User: How does this starting antibody Fv sit on its target, the beta subunit of biotin-independent malonate decarboxylase from Pseudomonadota?

Target: MSSHSFYEADARERIHGLLDKGSFAEFVGPARRIISPHLAQLDQPGAFDDGIVVGAGRLKGRDVLIAAQQGQFMGGGVGEVHGAKLTGLLERAVAVRPDAVLLLLDSGGVRLHEANAGLIAISEIMRAVLATRAAGIPVYALIGSGNGAFGGMGIVARCCTAVVMSEEGRLS

Starting design: VH: QVQLQQSAAELARPGASVKMSCKASGYTFTSYAMHWIKQRPGQGLEWIGYIVPETGFTEYNQKFRDKTTLTADKSSSTAYMQLSSLTSEDSAVYYCARLNKKSRAFDYWGQGTLVTVSA VL: QAVVTQESALTTSPGETVTLTCRSSTGAVANVGYVNWVQEKPDHLFTGLIGGTSNRLPGVPARFSGSLIGDKAALTITGAQTEDEAIYFCALTTLTSSVFGGGTKLTVL

Co-folded model of the target and the binder:
Amino acid sequence: MSSHSFYEADARERIHGLLDKGSFAEFVGPARRIISPHLAQLDQPGAFDDGIVVGAGRLKGRDVLIAAQQGQFMGGGVGEVHGAKLTGLLERAVAVRPDAVLLLLDSGGVRLHEANAGLIAISEIMRAVLATRAAGIPVYALIGSGNGAFGGMGIVARCCTAVVMSEEGRLS
Amino acid sequence: QVQLQQSAAELARPGASVKMSCKASGYTFTSYAMHWIKQRPGQGLEWIGYIVPETGFTEYNQKFRDKTTLTADKSSSTAYMQLSSLTSEDSAVYYCARLNKKSRAFDYWGQGTLVTVSA
Amino acid sequence: QAVVTQESALTTSPGETVTLTCRSSTGAVANVGYVNWVQEKPDHLFTGLIGGTSNRLPGVPARFSGSLIGDKAALTITGAQTEDEAIYFCALTTLTSSVFGGGTKLTVL
């Protein structure tokens, strides 16, 4: 029996290790069948996750929205679909008002093959984080392994309410 | 005053589709998710799903995912639910309800739209 | 998915205290979701009463209170009134789902 995607297994394992047992519900919305057009051109395996898992769950009995980046997928690079999933999660937070949004960051920056789309994605994520915080909803960045949060994702982390780093985490 | 005004009763044949509306007033429509609930006689309440009007994001109860389509029109502060491929099991009253941000309760409900599916 | 169970019917009298309960098949209700309570009166008039397990909504009479009792949620009406005759639903709500109980018909004689 295979796990989900090899590249997304660590992201889901990190989510399940953090959240209250059995509480995670993954969002399989509009992007689940969408493959980044840039990845198709590069003969990469099209992953519907696009290197990020998003959903809802509970942490010590509080409702949270959560995103976890998979640093092993394209070096944790942020592309168009990846960024849209993260922005969409933050926009949903404003409407449904979780107790917090948790961002488990593991990114080496903008995806080389989608440079312009990736940079636009970073700016939209920053706007969405700030809008979520302005609505009174804390956004926490958790950085603990892999690529850390470099480049534009480091700026995103600094826009968050707080950053929690392990000894292995790095912020640029 | 927060009000949710739903569209009139529908009579439809099996296999048809119906689209009902829920017009919101008295609050900022785009700031709240709009939920939909089904009530059949003797069956209690079943949660169908919600839409976030600002972004169009939806979440569905799996039972209803292939049956329903939720949409919203921000300019008219109106949420819509379309039911497709109707059967007699779709005969019910359908409610829209707002989820309160602070209490997580369904605080305001529409009056309901009766759908009757008969051959 | 959880099955939420409520008493099917309860009878009380004006001035009495009555407690309605809400239980989940998958464990303690506090671990399943936020508890909310909704009142349905005879003409399909639905009104929210309680959310977040115990937070009374604006305009809801003080005789209504929500709590947890062990693994169950409870709605208590302290000093029931004849106008409290209604059907009461509990719902366990997360960010991705809501599950309603079957409803309790409260008769006030």

Expert: All structures and binding effects here are model predictions, untested by experiment. Numbering is sequential along each chain.

Light-chain Leu95 rests in a largely nonpolar patch formed by target Ala56, Asp63, Val64, Leu65, Val96 and Pro98. Heavy-chain Arg104 forms salt bridges with target Asp63 and Asp99, while heavy-chain CDR-H2 lies against the target helix carrying Arg92 and Ala95.

User: What does heavy-chain K101S do?

Expert: It gives a predicted gain and becomes the incumbent, the design to build on. Lys101 in CDR-H3 holds a positive charge near target Arg97. Serine keeps the contact without the charge, probably relieving repulsion. The gain comes despite a lost hydrogen bond between heavy-chain Tyr50 and target Arg92.

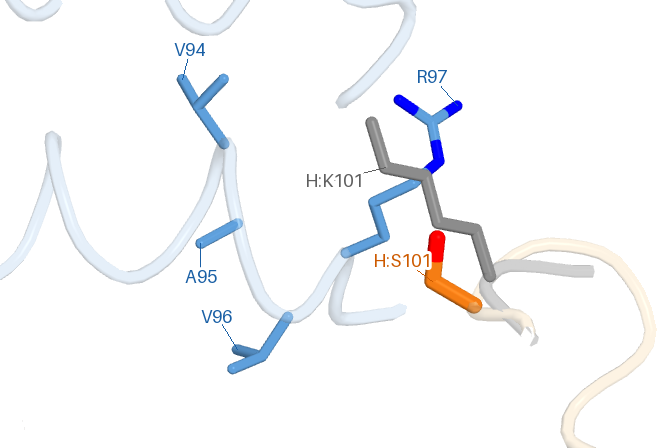
Heavy-chain K101S near target Val96 and Arg97, with the old side chain gray, the new one orange and target residues blue. In every panel, a dashed line is a polar contact in that particular model; the text follows the consensus of the predictions, so the two can differ.

User: And heavy-chain V52A + F57W with light-chain Y34N?

Expert: The prediction is about level, so the incumbent stays. Ala52 only grazes target Ala95, which valine meets more fully, and Trp57 retains the contact with target Arg92. Asn34 hydrogen-bonds to target Asp63, replacing tyrosine's bond to Asp99. These substitutions may each be neutral or may offset one another.

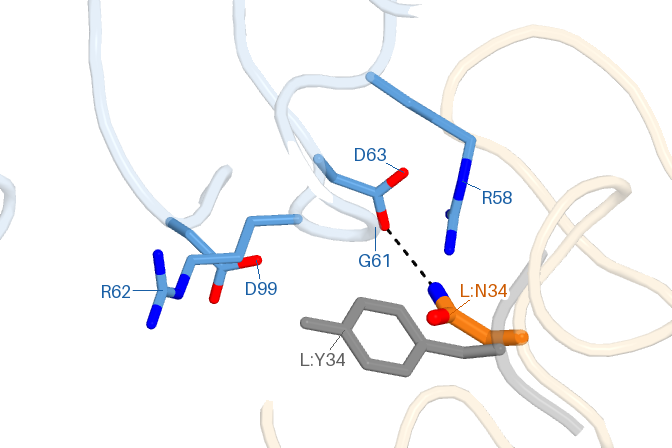
Light-chain Y34N beside target Asp63 and Asp99.

User: How about light-chain V32Y + G33Q?

Expert: That is a large predicted loss. Both original CDR-L1 residues merely brush target Arg58, yet the variant cannot be placed reliably. The loop may lack room for larger side chains or need glycine's backbone freedom, though this step cannot separate the substitutions.

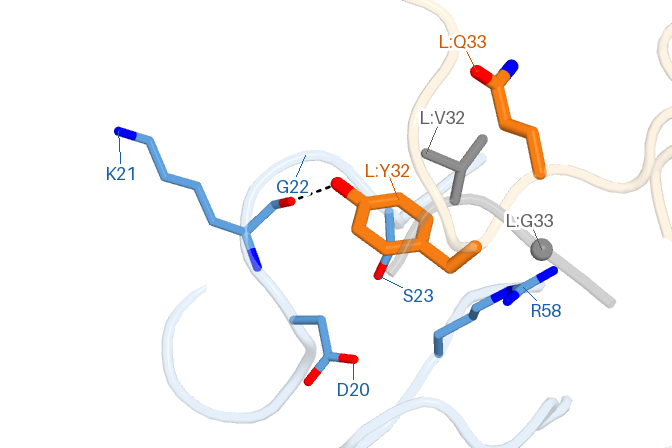
Light-chain V32Y + G33Q near target Gly22 and Arg58.

User: What follows from heavy-chain E59K with light-chain V32P + L95Q?

Expert: A large predicted loss, with no dependable binding arrangement. Lysine reverses the charge that pairs Glu59 with target Arg92, glutamine brings a polar amide to Leu95's nonpolar patch, and proline constrains CDR-L1. Any of these could contribute.

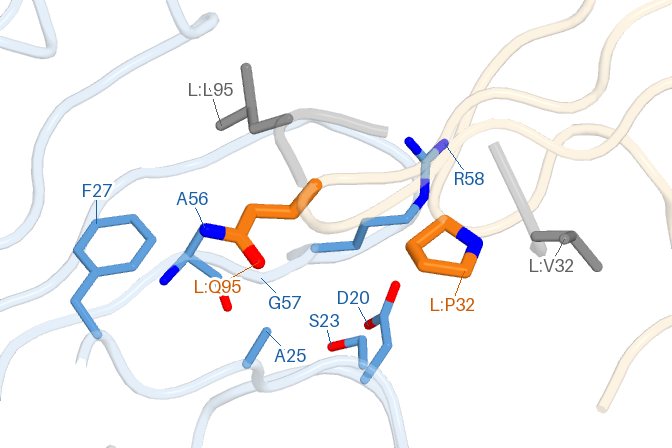
Light-chain V32P + L95Q, overlaid on the earlier pose, near target Phe27, Ala56 and Arg58.

User: And light-chain T94S + L95Y?

Expert: This too brings a large predicted loss. Thr94 has only a glancing contact with target Asp63, whereas Leu95 is closely surrounded. A bulky tyrosine may not fit there, but the variant's placement is too uncertain to confirm that or to clear the serine.

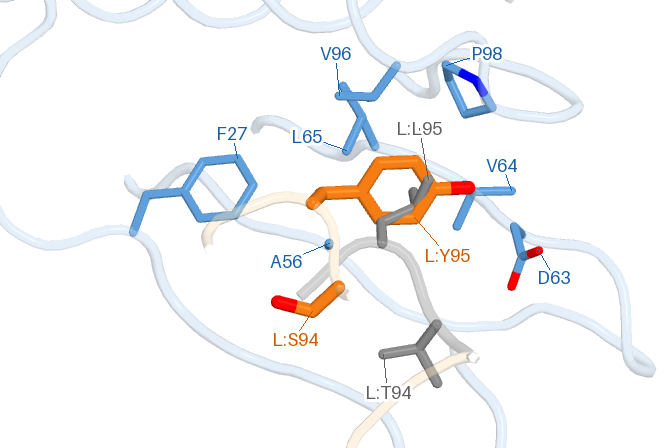
Light-chain T94S + L95Y by target Ala56, Asp63, Leu65 and Pro98.

User: What about heavy-chain V52T + R104K with light-chain Y34T?

Expert: A predicted gain makes this the new incumbent. Lys104 preserves arginine's salt bridges to target Asp63 and Asp99. Thr52 stays against target Ala95, now joined by heavy-chain Thr55. The small, polar Thr34 gives up tyrosine's contacts with those aspartates and hydrogen-bonds to target Arg58, while heavy-chain Ser101 loses touch with target Arg97. The new contacts may outweigh the lost ones, but no single substitution can take the credit.

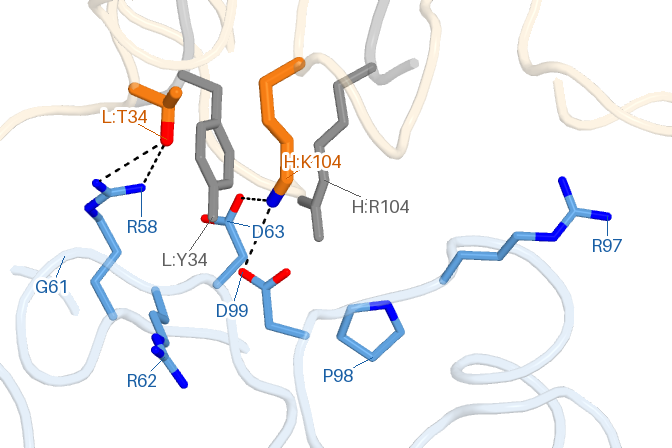
Heavy-chain R104K and light-chain Y34T with target Arg58, Asp63 and Asp99.

User: How does heavy-chain Y50D with light-chain A30V + G33L fare?

Expert: It suffers a large predicted loss. In the incumbent, Tyr50 leans on target Val96 and the Ala30 backbone hydrogen-bonds to target Arg58. The variant has no trustworthy pose. Aspartate is a poor partner for valine, and the added bulk could distort CDR-L1.

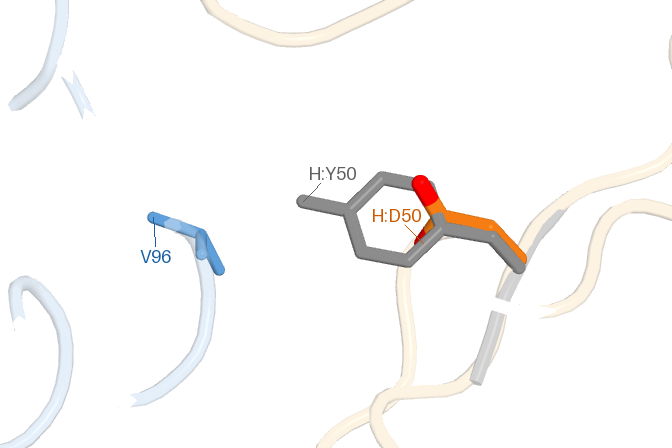
Heavy-chain Y50D, overlaid on the earlier pose, beside target Val96.

User: And heavy-chain S31Y with light-chain G33L + L95V?

Expert: Again the predicted loss is large, and the binder's position is unresolved. Ser31 normally makes a backbone hydrogen bond with target Arg97, which tyrosine might disturb, and valine may underfill Leu95's patch. G33L also appears in the previous step, making it a shared suspect.

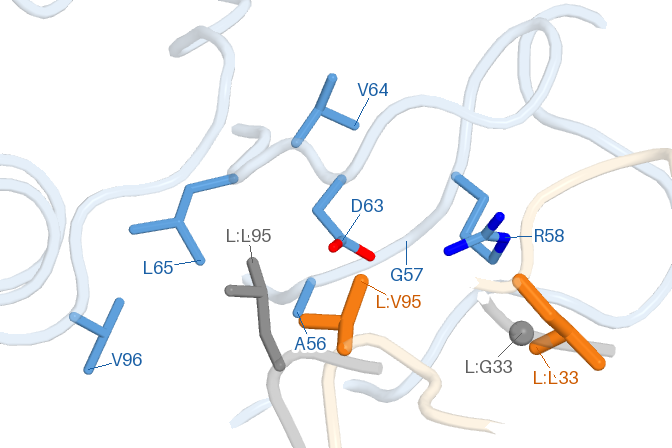
Light-chain G33L + L95V, overlaid on the earlier pose, near target Ala56, Arg58 and Leu65.

User: What happens with heavy-chain S31T + Y50D + T52D?

Expert: The result is a predicted loss. Thr31 and Asp50 lose their predecessors' contacts with target Arg97 and Val96, and Asp52 scarcely reaches target Ala95. Heavy-chain Thr55 also leaves that alanine, and light-chain Thr34 loses its bond to target Arg58. Carboxylates are costly to strip of water, so they probably suit this nonpolar stretch of helix poorly.

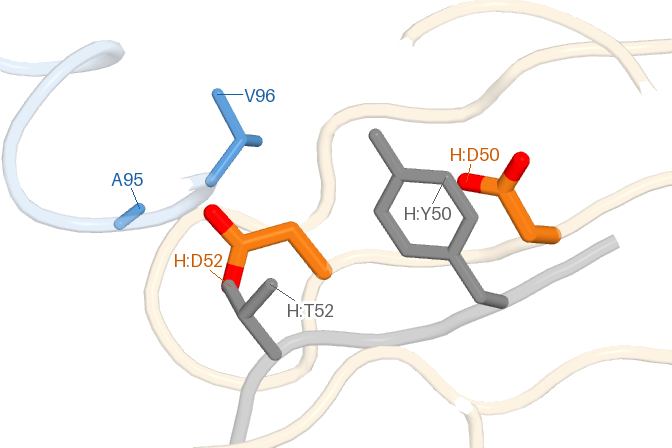
Heavy-chain Y50D + T52D facing target Ala95 and Val96.

User: And heavy-chain S31D + T52V + F57I?

Expert: There is essentially no predicted change, and the incumbent remains. Asp31 lacks serine's backbone bond with target Arg97, and heavy-chain Thr55 parts from target Ala95. However, Val52 still meets that alanine and Ile57 still meets target Arg92, suggesting that uncharged, branched side chains serve adequately along the helix.

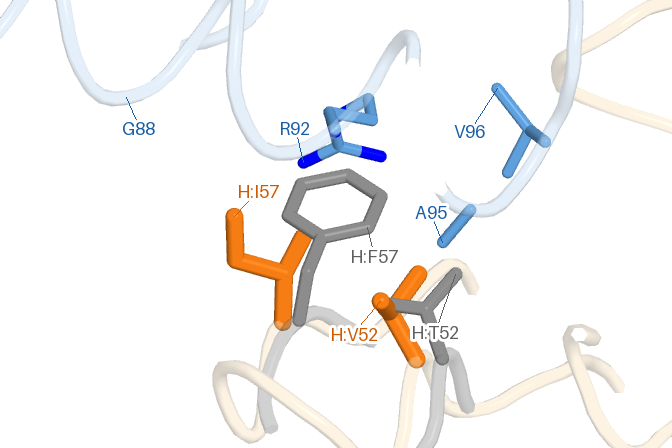
Heavy-chain T52V + F57I near target Arg92 and Ala95, with the old binder overlaid on the new pose.

User: What about heavy-chain Y32F + E59D with light-chain V32Y?

Expert: They produce a large predicted loss and no credible pose. The old contacts explain little: heavy-chain Tyr32 has no stable partner, while Glu59 and light-chain Val32 only skim target Arg92 and Arg58, respectively. Light-chain V32Y has now accompanied two large losses, though never alone.

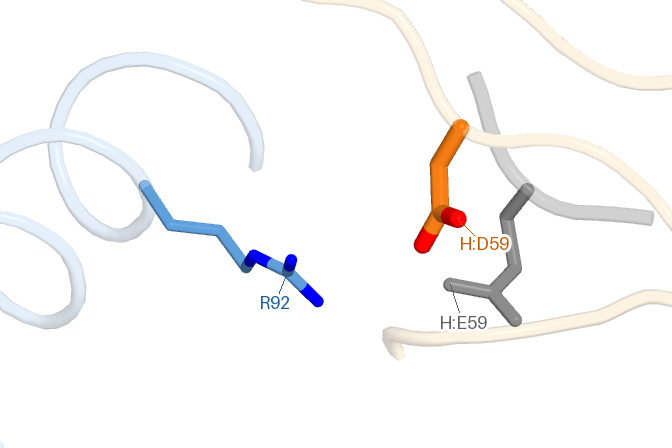
Heavy-chain E59D beside target Arg92.

User: How does light-chain N31T + T34R compare?

Expert: It comes out as a predicted loss. Thr31 gains contact with target Gly22 and a backbone hydrogen bond to Arg58. Arg34 bonds to the backbone of target Gly61, giving up threonine's bond to Arg58. Placing a long cation near that target arginine may cost more than the new contacts return.

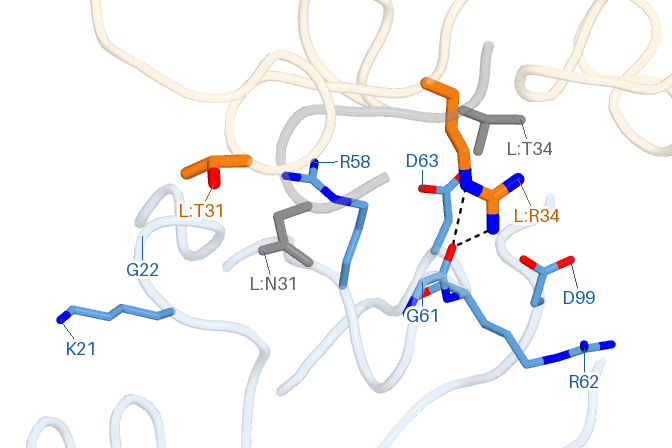
Light-chain N31T + T34R among target Gly22, Arg58 and Gly61.

User: And heavy-chain T30A + Y32T?

Expert: Predicted binding is about unchanged, so neither is kept. These CDR-H1 positions make no persistent target contact before or after, which probably explains their tolerance of smaller side chains.

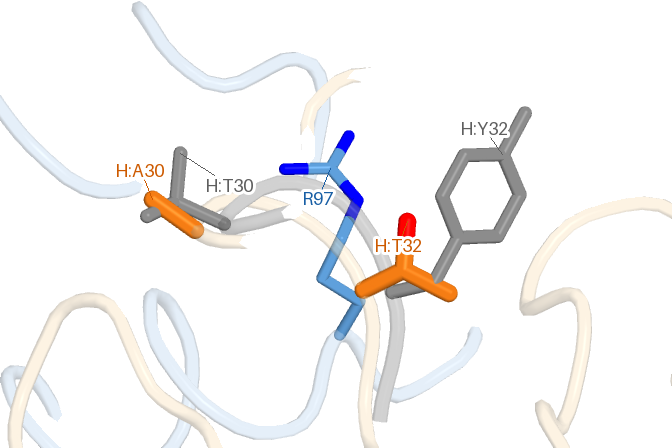
Heavy-chain T30A + Y32T shown with target Arg97.

User: What does light-chain G33L do alone?

Expert: It causes a large predicted loss. Gly33 hardly contacts target Arg58, yet leucine leaves the binder without a reliable placement. Glycine probably permits a backbone shape or close approach that a side chain obstructs. This substitution could account for both earlier losses containing it, so those steps say little about its companions.

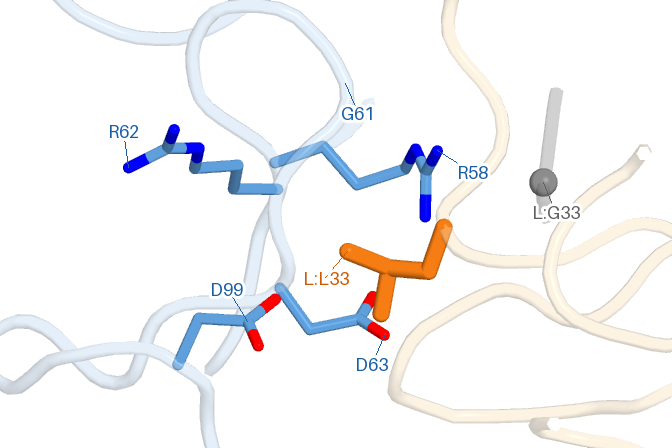
Light-chain G33L, overlaid on the earlier pose, near target Arg58 and Asp63.

User: And heavy-chain F57V with light-chain L95M?

Expert: Together they give a predicted loss. Val57 contacts target Ala95 in place of Arg92 and Val96, while heavy-chain Thr52 picks up target Val96. Met95 keeps target Asp63 and Pro98 and adds Val96, but loses Ala56 and Leu65. Leucine's branched shape may matter beyond its hydrophobicity, although the shorter residue at heavy-chain 57 could also be responsible.

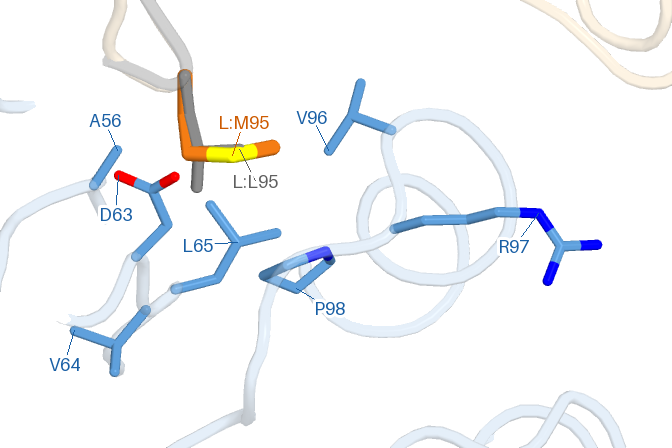
Light-chain L95M amid target Ala56, Leu65, Val96 and Pro98.

User: What about heavy-chain T30S with light-chain G33E?

Expert: A large predicted loss follows, leaving the pose uncertain. Thr30 has no lasting target contact and accepts alanine in an earlier step, so glutamate is the likelier cause. Even a charge complementary to nearby target Arg58 apparently cannot make up for losing glycine.

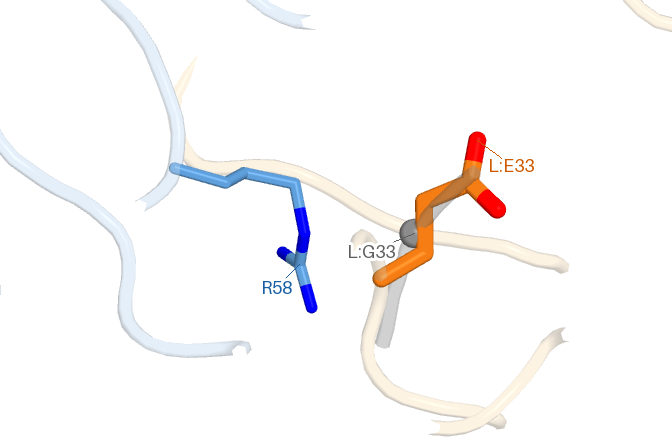
Light-chain G33E, overlaid on the earlier pose, beside target Arg58.

User: And heavy-chain F57I with light-chain T96V?

Expert: This pair earns a predicted gain and is carried forward. Ile57 keeps contact with target Arg92 but drops target Val96. Light-chain Thr96 only skirts target Ala25, Phe27 and Ala56, whereas valine settles against Phe27. Exchanging a hydroxyl for a methyl plausibly suits that aromatic ring. F57I also appears in a level step, which points toward T96V without isolating it.

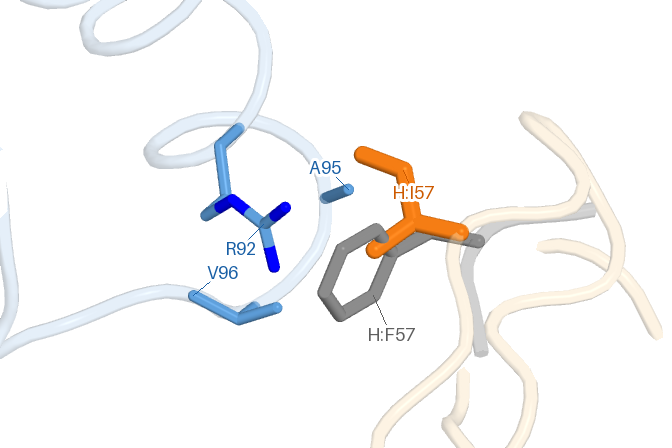
Heavy-chain F57I alongside target Arg92, Ala95 and Val96.

User: Which design is best overall?

Expert: The incumbent carrying heavy-chain V52T + F57I + K101S + R104K and light-chain Y34T + T96V. It shows a large predicted gain over the start, with moderate confidence in its modelled interface.

Final design: VH: QVQLQQSAAELARPGASVKMSCKASGYTFTSYAMHWIKQRPGQGLEWIGYITPETGITEYNQKFRDKTTLTADKSSSTAYMQLSSLTSEDSAVYYCARLNSKSKAFDYWGQGTLVTVSA VL: QAVVTQESALTTSPGETVTLTCRSSTGAVANVGTVNWVQEKPDHLFTGLIGGTSNRLPGVPARFSGSLIGDKAALTITGAQTEDEAIYFCALTTLVSSVFGGGTKLTVL

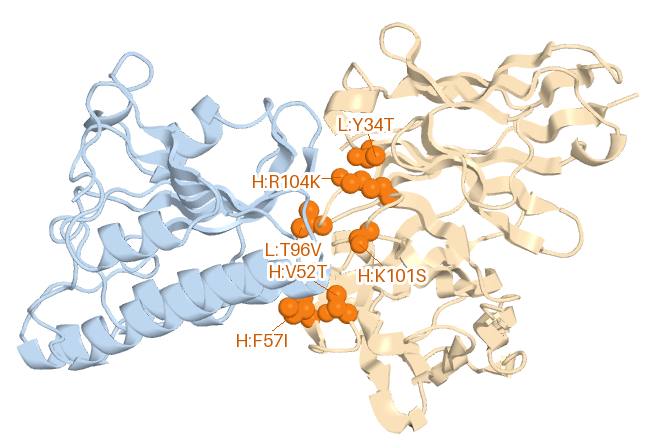
The final complex, with the target pale blue, the binder pale orange and side chains differing from the start as orange spheres.

User: What does this target want from a binder?

Expert: The predictions favor branched, nonpolar side chains in CDR-L3: light-chain Leu95 in the patch around target Ala56, Leu65 and Pro98, and light-chain Val96 against target Phe27. In CDR-L1, they favor light-chain Gly33, with Thr34 and the Ala30 backbone hydrogen-bonding to target Arg58.

They also favor matched charges: a cation at heavy-chain 104 for target Asp63 and Asp99, heavy-chain Glu59 for target Arg92, and neutral heavy-chain Ser101 beside target Arg97. Uncharged heavy-chain Tyr50, Thr52, Thr55 and Ile57 cover the target helix.

The clearest thing to avoid is replacing light-chain Gly33. On weaker evidence from combined substitutions, the predictions also discourage changing light-chain Leu95, placing tyrosine at light-chain 32 or arginine at light-chain 34, and setting acidic residues against target Ala95 and Val96.